Designing a minibinder against the acetyltransferase NatE

This site posed a problem of mixed chemistry. Valines, a leucine and a proline offered nonpolar surface, but they lay among lysines, amides and an aspartate, groups that are costly to take out of water without a polar partner. The target was the N-terminal methionine N(alpha)-acetyltransferase NatE from Mucoromycota, and the binder was a helical protein of 63 residues. All structures and binding changes described here came from computation, and none was checked by experiment.

Target sequence: MSPTKVASQRVALGDITPNNIGQLRKLHNVLFPVKYDDKCYNNILEAGELAKLVYYNDVCVGAVCSQKNGEKIEVLTLGVLKPYRGLGLGQTLLNHILDQAKERGSTSIDAYVQTSDDSAVAFYKHHGFELISTEKDYFKQLDQKDAYVFSKSTASSQ

Starting design: DEEEELDALFVEFIDLAEEFKDDPDDDIRAMIRRLLRLFLYGDDIEIIRAAIAILRRRIERRR

The binder's first helix and following loop lay against target Val30 and the Leu81 to Tyr84 loop. Its second helix reached target Gln23, Lys26, Val59 and Cys60. Each variant was made from the working design, the best so far.

1. Binding with F10S and K21V was predicted to worsen. Binder Phe10 had rested on target Val30 and Leu81, while loop residue Lys21 lay against target Pro83 and Tyr84 and hydrogen-bonded to the Pro83 backbone. The variant could not be placed reliably, but losing either the ring or the long, amine-tipped chain could have hurt.

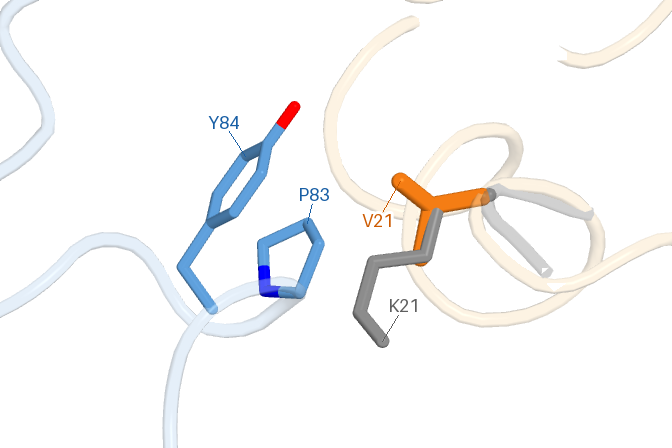
K21V overlaid on the earlier pose, with the old side chain gray, the new one orange, and target Pro83 and Tyr84 blue. The close-ups each come from a single predicted structure, whose polar contacts are dashed; a bond that most other predictions lack is treated as absent in the text.

2. The predicted affinity conferred by E3K, F10L and R37A trailed that of the working design. Binder Glu3 had no steady contact, whereas Phe10 and Arg37, the latter against target Val59, both gave way to smaller side chains. Lost packing was a plausible cause, although the binding geometry was uncertain.

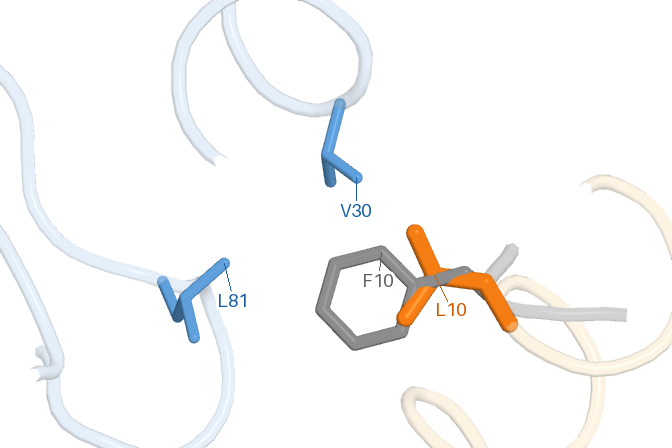
F10L beside target Val30 and Leu81.

3. A17Y, F39E and Y41H presumably made the binder far inferior to the working design in predicted binding. Binder Ala17 had touched target Pro83, Phe39 had grazed Lys26, and Tyr41 had rested on Gln23. No dependable complex emerged to show whether the added bulk, new charge or changed ring was responsible.

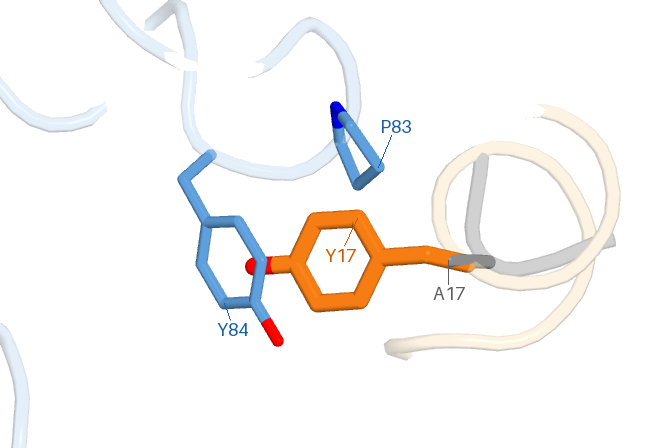
A17Y overlaid on the earlier pose, near target Pro83 and Tyr84.

4. Next to the working design, the F10W and L36F variant was expected to bind worse. Both mutations enlarged interface residues: Phe10, and second-helix Leu36, which had nestled against target Val59, Leu81 and Tyr84. Crowding was possible, but the placement was too doubtful to demonstrate it.

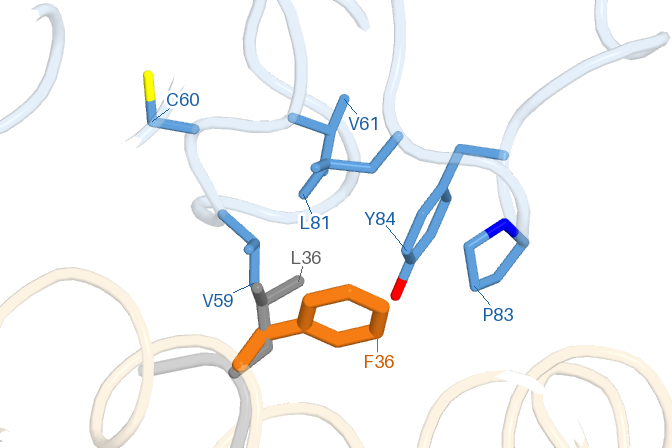
L36F among target Val59, Cys60, Val61, Leu81, Pro83 and Tyr84.

5. In the calculations, E18G with L36M appeared neutral for binding. The binder shifted: Gly18 gave up the glutamate's salt bridge to target Lys82, and Met36 only brushed Gln23, Val59 and Cys60. New backbone hydrogen bonds, from binder residues 17 and 18 to target Tyr84 and from Lys21 to Asn57, may have compensated. The working design was kept.

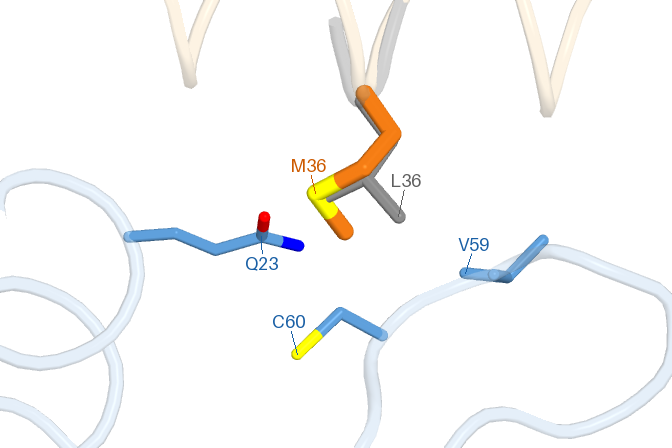
L36M near target Gln23, Val59 and Cys60, with the old binder overlaid on the new pose.

6. L6Y, K21Y and L40I were predicted to be highly detrimental to binding. Binder Leu6 had skimmed target Lys26, and Leu40 had sat against Lys26 and Cys60. Isoleucine branches closer to the backbone, and tyrosine lacks the charge of Lys21. Either could have mattered, but there was no trustworthy arrangement to inspect.

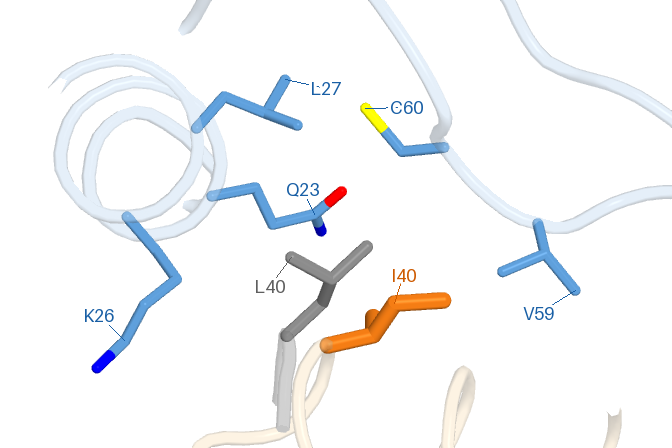
L40I overlaid on the earlier pose, near target Gln23, Lys26, Val59 and Cys60.

7. Predicted binding worsened with E18R and L36M. Arginine put a positive charge where binder Glu18 had paired with target Lys82. Since L36M had been tolerated alongside glycine, the comparison pointed to Arg18, perhaps through repulsion, although the pose remained unresolved.

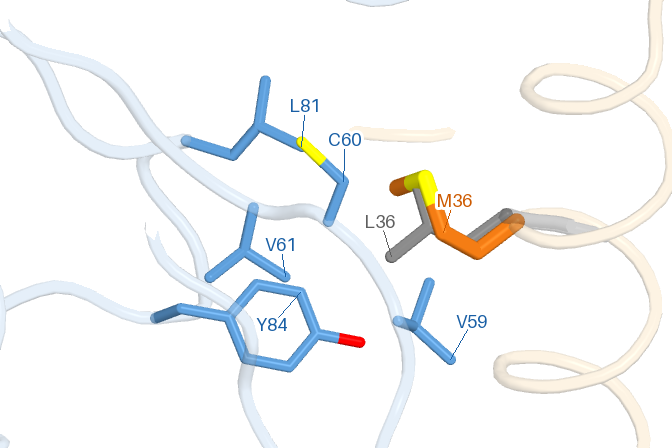
L36M overlaid on the earlier pose, near target Val59, Leu81 and Tyr84.

8. The computed affinity conferred by I14V and L36W fell short of the working design's. Valine shortened a first-helix residue that had touched target Leu81 and Pro83, while tryptophan may have been too large for Leu36's niche. The new contacts could not be established.

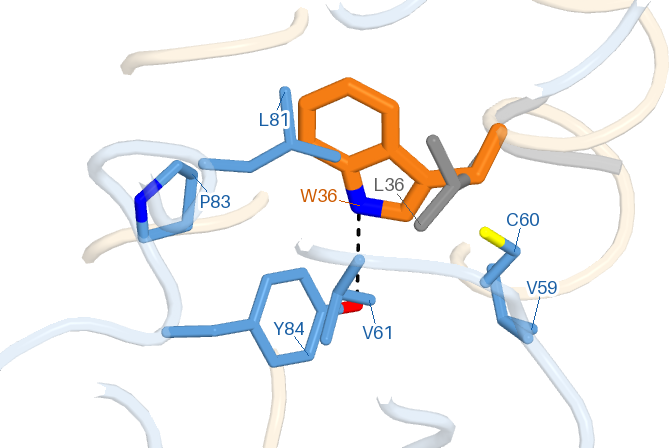
L36W among target Val59, Leu81, Pro83 and Tyr84.

9. D7T and E18D made the binder far superior to the working design in modelled binding. Binder Thr7 settled against target Asn29, which aspartate had only grazed, and the shorter Asp18 kept both the Lys82 salt bridge and the Pro83 contact. Binder Phe10 and Leu40 gained contacts with target Lys26, while Lys21, Leu36 and Leu40 each lost one elsewhere. The pair may have seated the first helix better, though neither was tested alone. This became the working design.

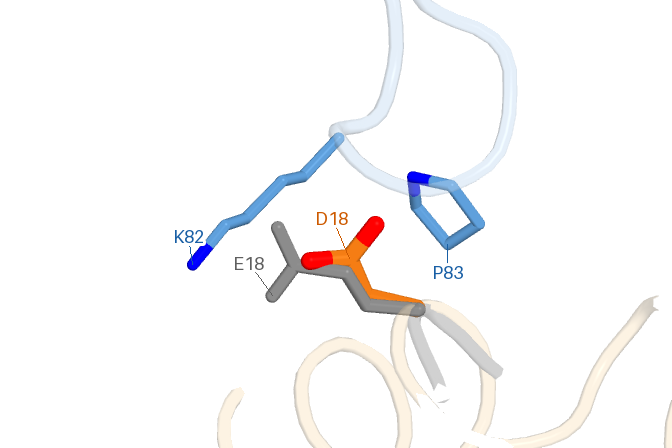
E18D beside target Lys82 and Pro83.

10. The V11E, R37I and R61A variant was predicted to bind worse than the new working design. Binder Glu11 brought a charge to the edge of nonpolar target Val30, Ile37 preserved the Val59 contact, and third-helix position 61 stayed off the interface. Some contacts were even gained elsewhere, so the loss had no clear explanation.

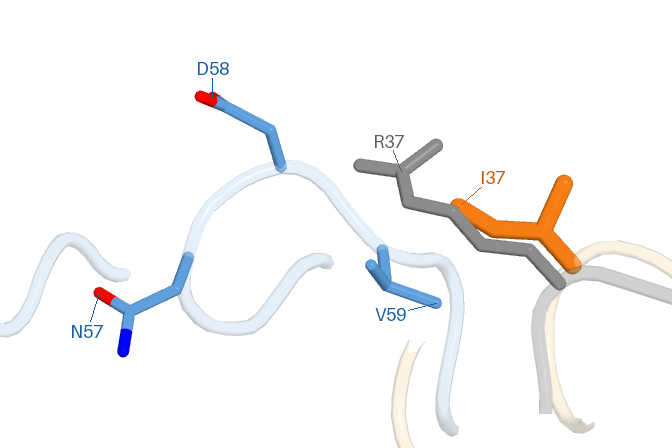
R37I near target Asn57, Asp58 and Val59.

11. A17M, L36H and G42S appeared to boost computed binding. Binder Met17 stayed on target Pro83, and Ser42 kept the backbone hydrogen bond to Lys26. His36 retained leucine's contacts with target Val59 and Tyr84 and added a hydrogen bond to the Cys60 backbone, suggesting that a compact polar ring suited this spot. Binder Glu3 also bonded to target Asn29, and Val11 and Ile14 reached Val30. Credit could not be divided, and all three mutations were carried forward.

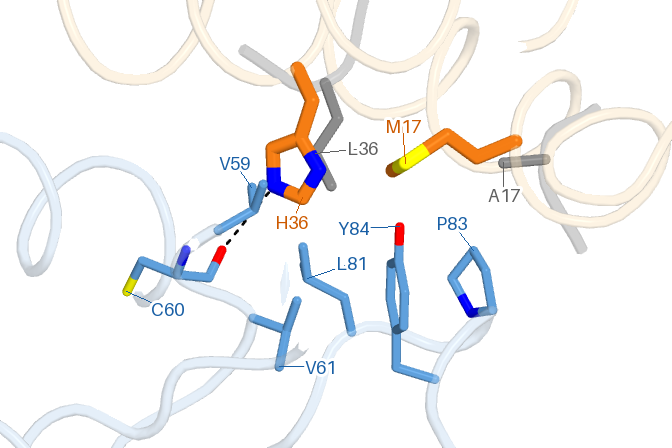
L36H and A17M near target Val59, Cys60, Pro83 and Tyr84.

12. Applied to this binder, R37I and Y41N were predicted to benefit binding. Binder Asn41 hydrogen-bonded to target Gln23, where tyrosine had only made packing contact, and such amide pairing may have helped. Position 37 exchanged a faint touch on target Asp58 for one on Val59, while His36 left Tyr84. R37I had also appeared in a poorer variant, so its own value was unclear. Both mutations entered the working design.

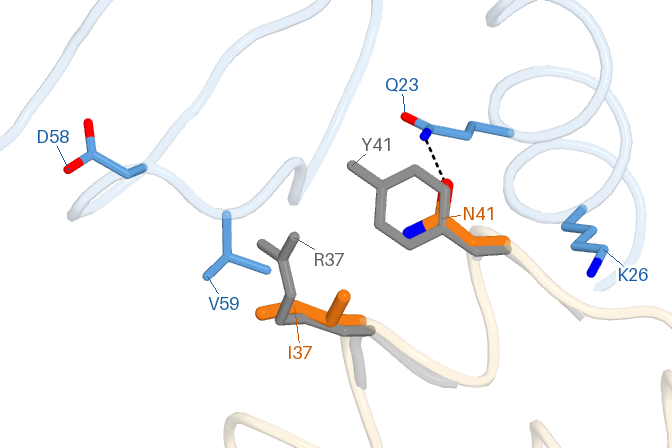
Y41N and R37I near target Gln23, Lys26, Asp58 and Val59.

13. Binding with F10M and K21R was expected to worsen sharply. Binder Met10 touched target Val30 and Leu81 but lost the ring's contact with Lys26, and Thr7 came off Asn29. Arg21 stayed on target Tyr84 and traded packing against Pro83 for a bond to its backbone. That bond apparently did not offset the lost packing.

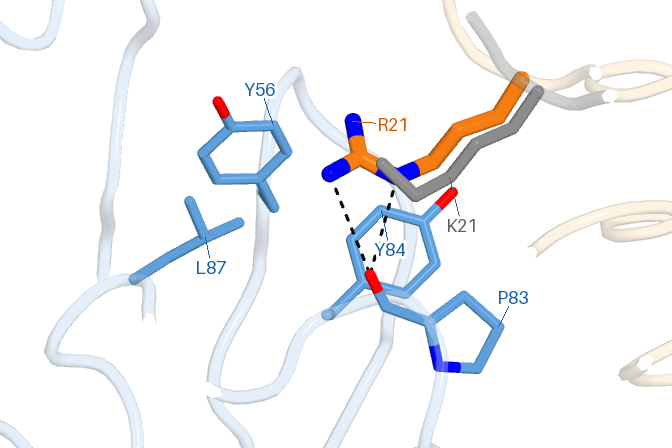
K21R near target Tyr56, Pro83, Tyr84 and Leu87.

14. The predicted affinity conferred by D18R and K21M lagged behind the working design's. Both new side chains still touched target Pro83, and Met21 kept Tyr84, but the salt bridge to Lys82 vanished. As in variant 7, a positive residue at binder position 18 looked ill-suited, though removing Lys21's charge could also have contributed.

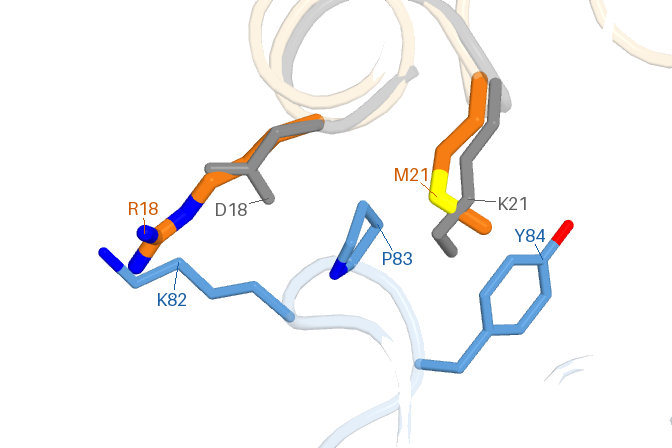
K21M and D18R beside target Lys82, Pro83 and Tyr84.

15. F10A and L40V left the binder far inferior in predicted binding. Binder Ala10 scarcely reached target Val30, and Val40 only skimmed Gln23 and Cys60, where leucine had sat firmly. Both side chains were probably too short, and contacts gained by binder Ile14, His36 and Phe39 did not compensate.

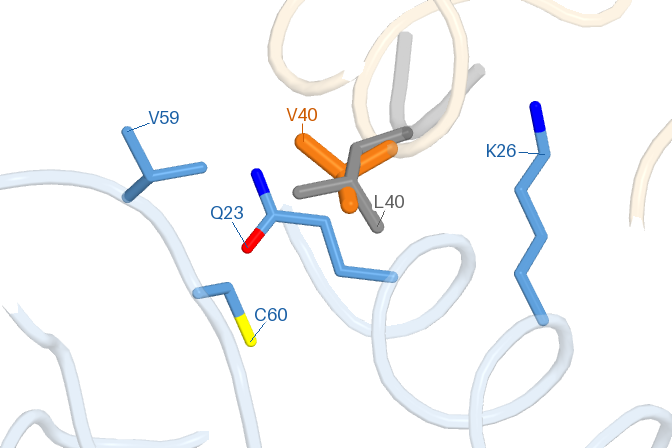
L40V near target Gln23, Lys26, Val59 and Cys60.

16. Next to the working design, the F10M, K21R and F39A variant was predicted to bind far worse. Binder Met10 made only glancing contact with target Val30, and Glu3 lost its bond to Asn29. Arg21 bonded to the backbone of target Lys82 and Arg85, while Ala39 kept its backbone bond to Lys26. The first two mutations had already fared badly together, so F39A need not have been the cause.

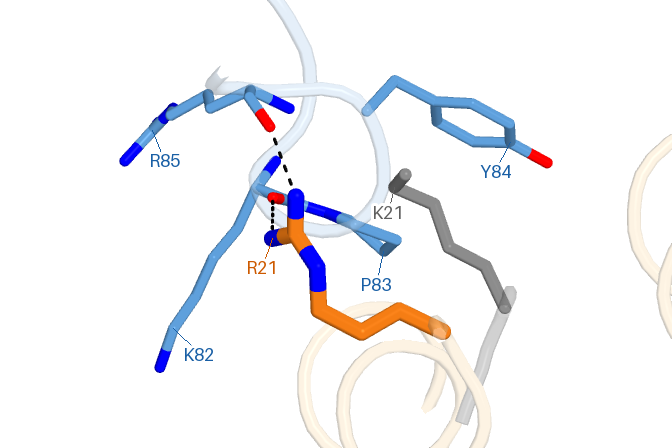
K21R near target Lys82, Pro83, Tyr84 and Arg85, with the old binder overlaid on the new pose.

Variant 12 was the best overall, carrying D7T, A17M, E18D, L36H, R37I, Y41N and G42S. Its interface was modelled with confidence, and it was predicted to bind far better than the starting design.

Final design: DEEEELTALFVEFIDLMDEFKDDPDDDIRAMIRRLHILFLNSDDIEIIRAAIAILRRRIERRR

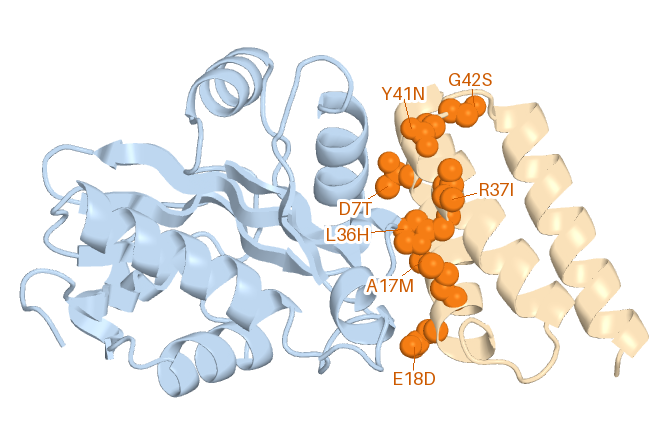
The final complex, with the target pale blue, the binder pale orange, and side chains that differ from the start as orange spheres.

The predictions favored a nonpolar core with well-matched polar partners around it. On the binder, that meant Phe10 against target Lys26 and Val30, Ile14 and Met17 against Pro83, Leu40 against Gln23 and Cys60, and the long chain of Lys21 along Pro83 and Tyr84. The favored polar contacts came from a short acid at binder position 18 for target Lys82, histidine at 36 for the Cys60 backbone, and asparagine at 41 for Gln23. Binder Thr7 and Glu3 met target Asn29, Arg33 reached Asn57 and Val59, and Asp43 joined the backbone of residues 39 and 42 in engaging Lys26.

The predictions disfavored replacing binder Phe10 or Lys21, putting isoleucine or valine at 40, arginine at 18, or phenylalanine or tryptophan at 36. Because every variant combined mutations, these preferences were inferences from recurring patterns and modelled contacts.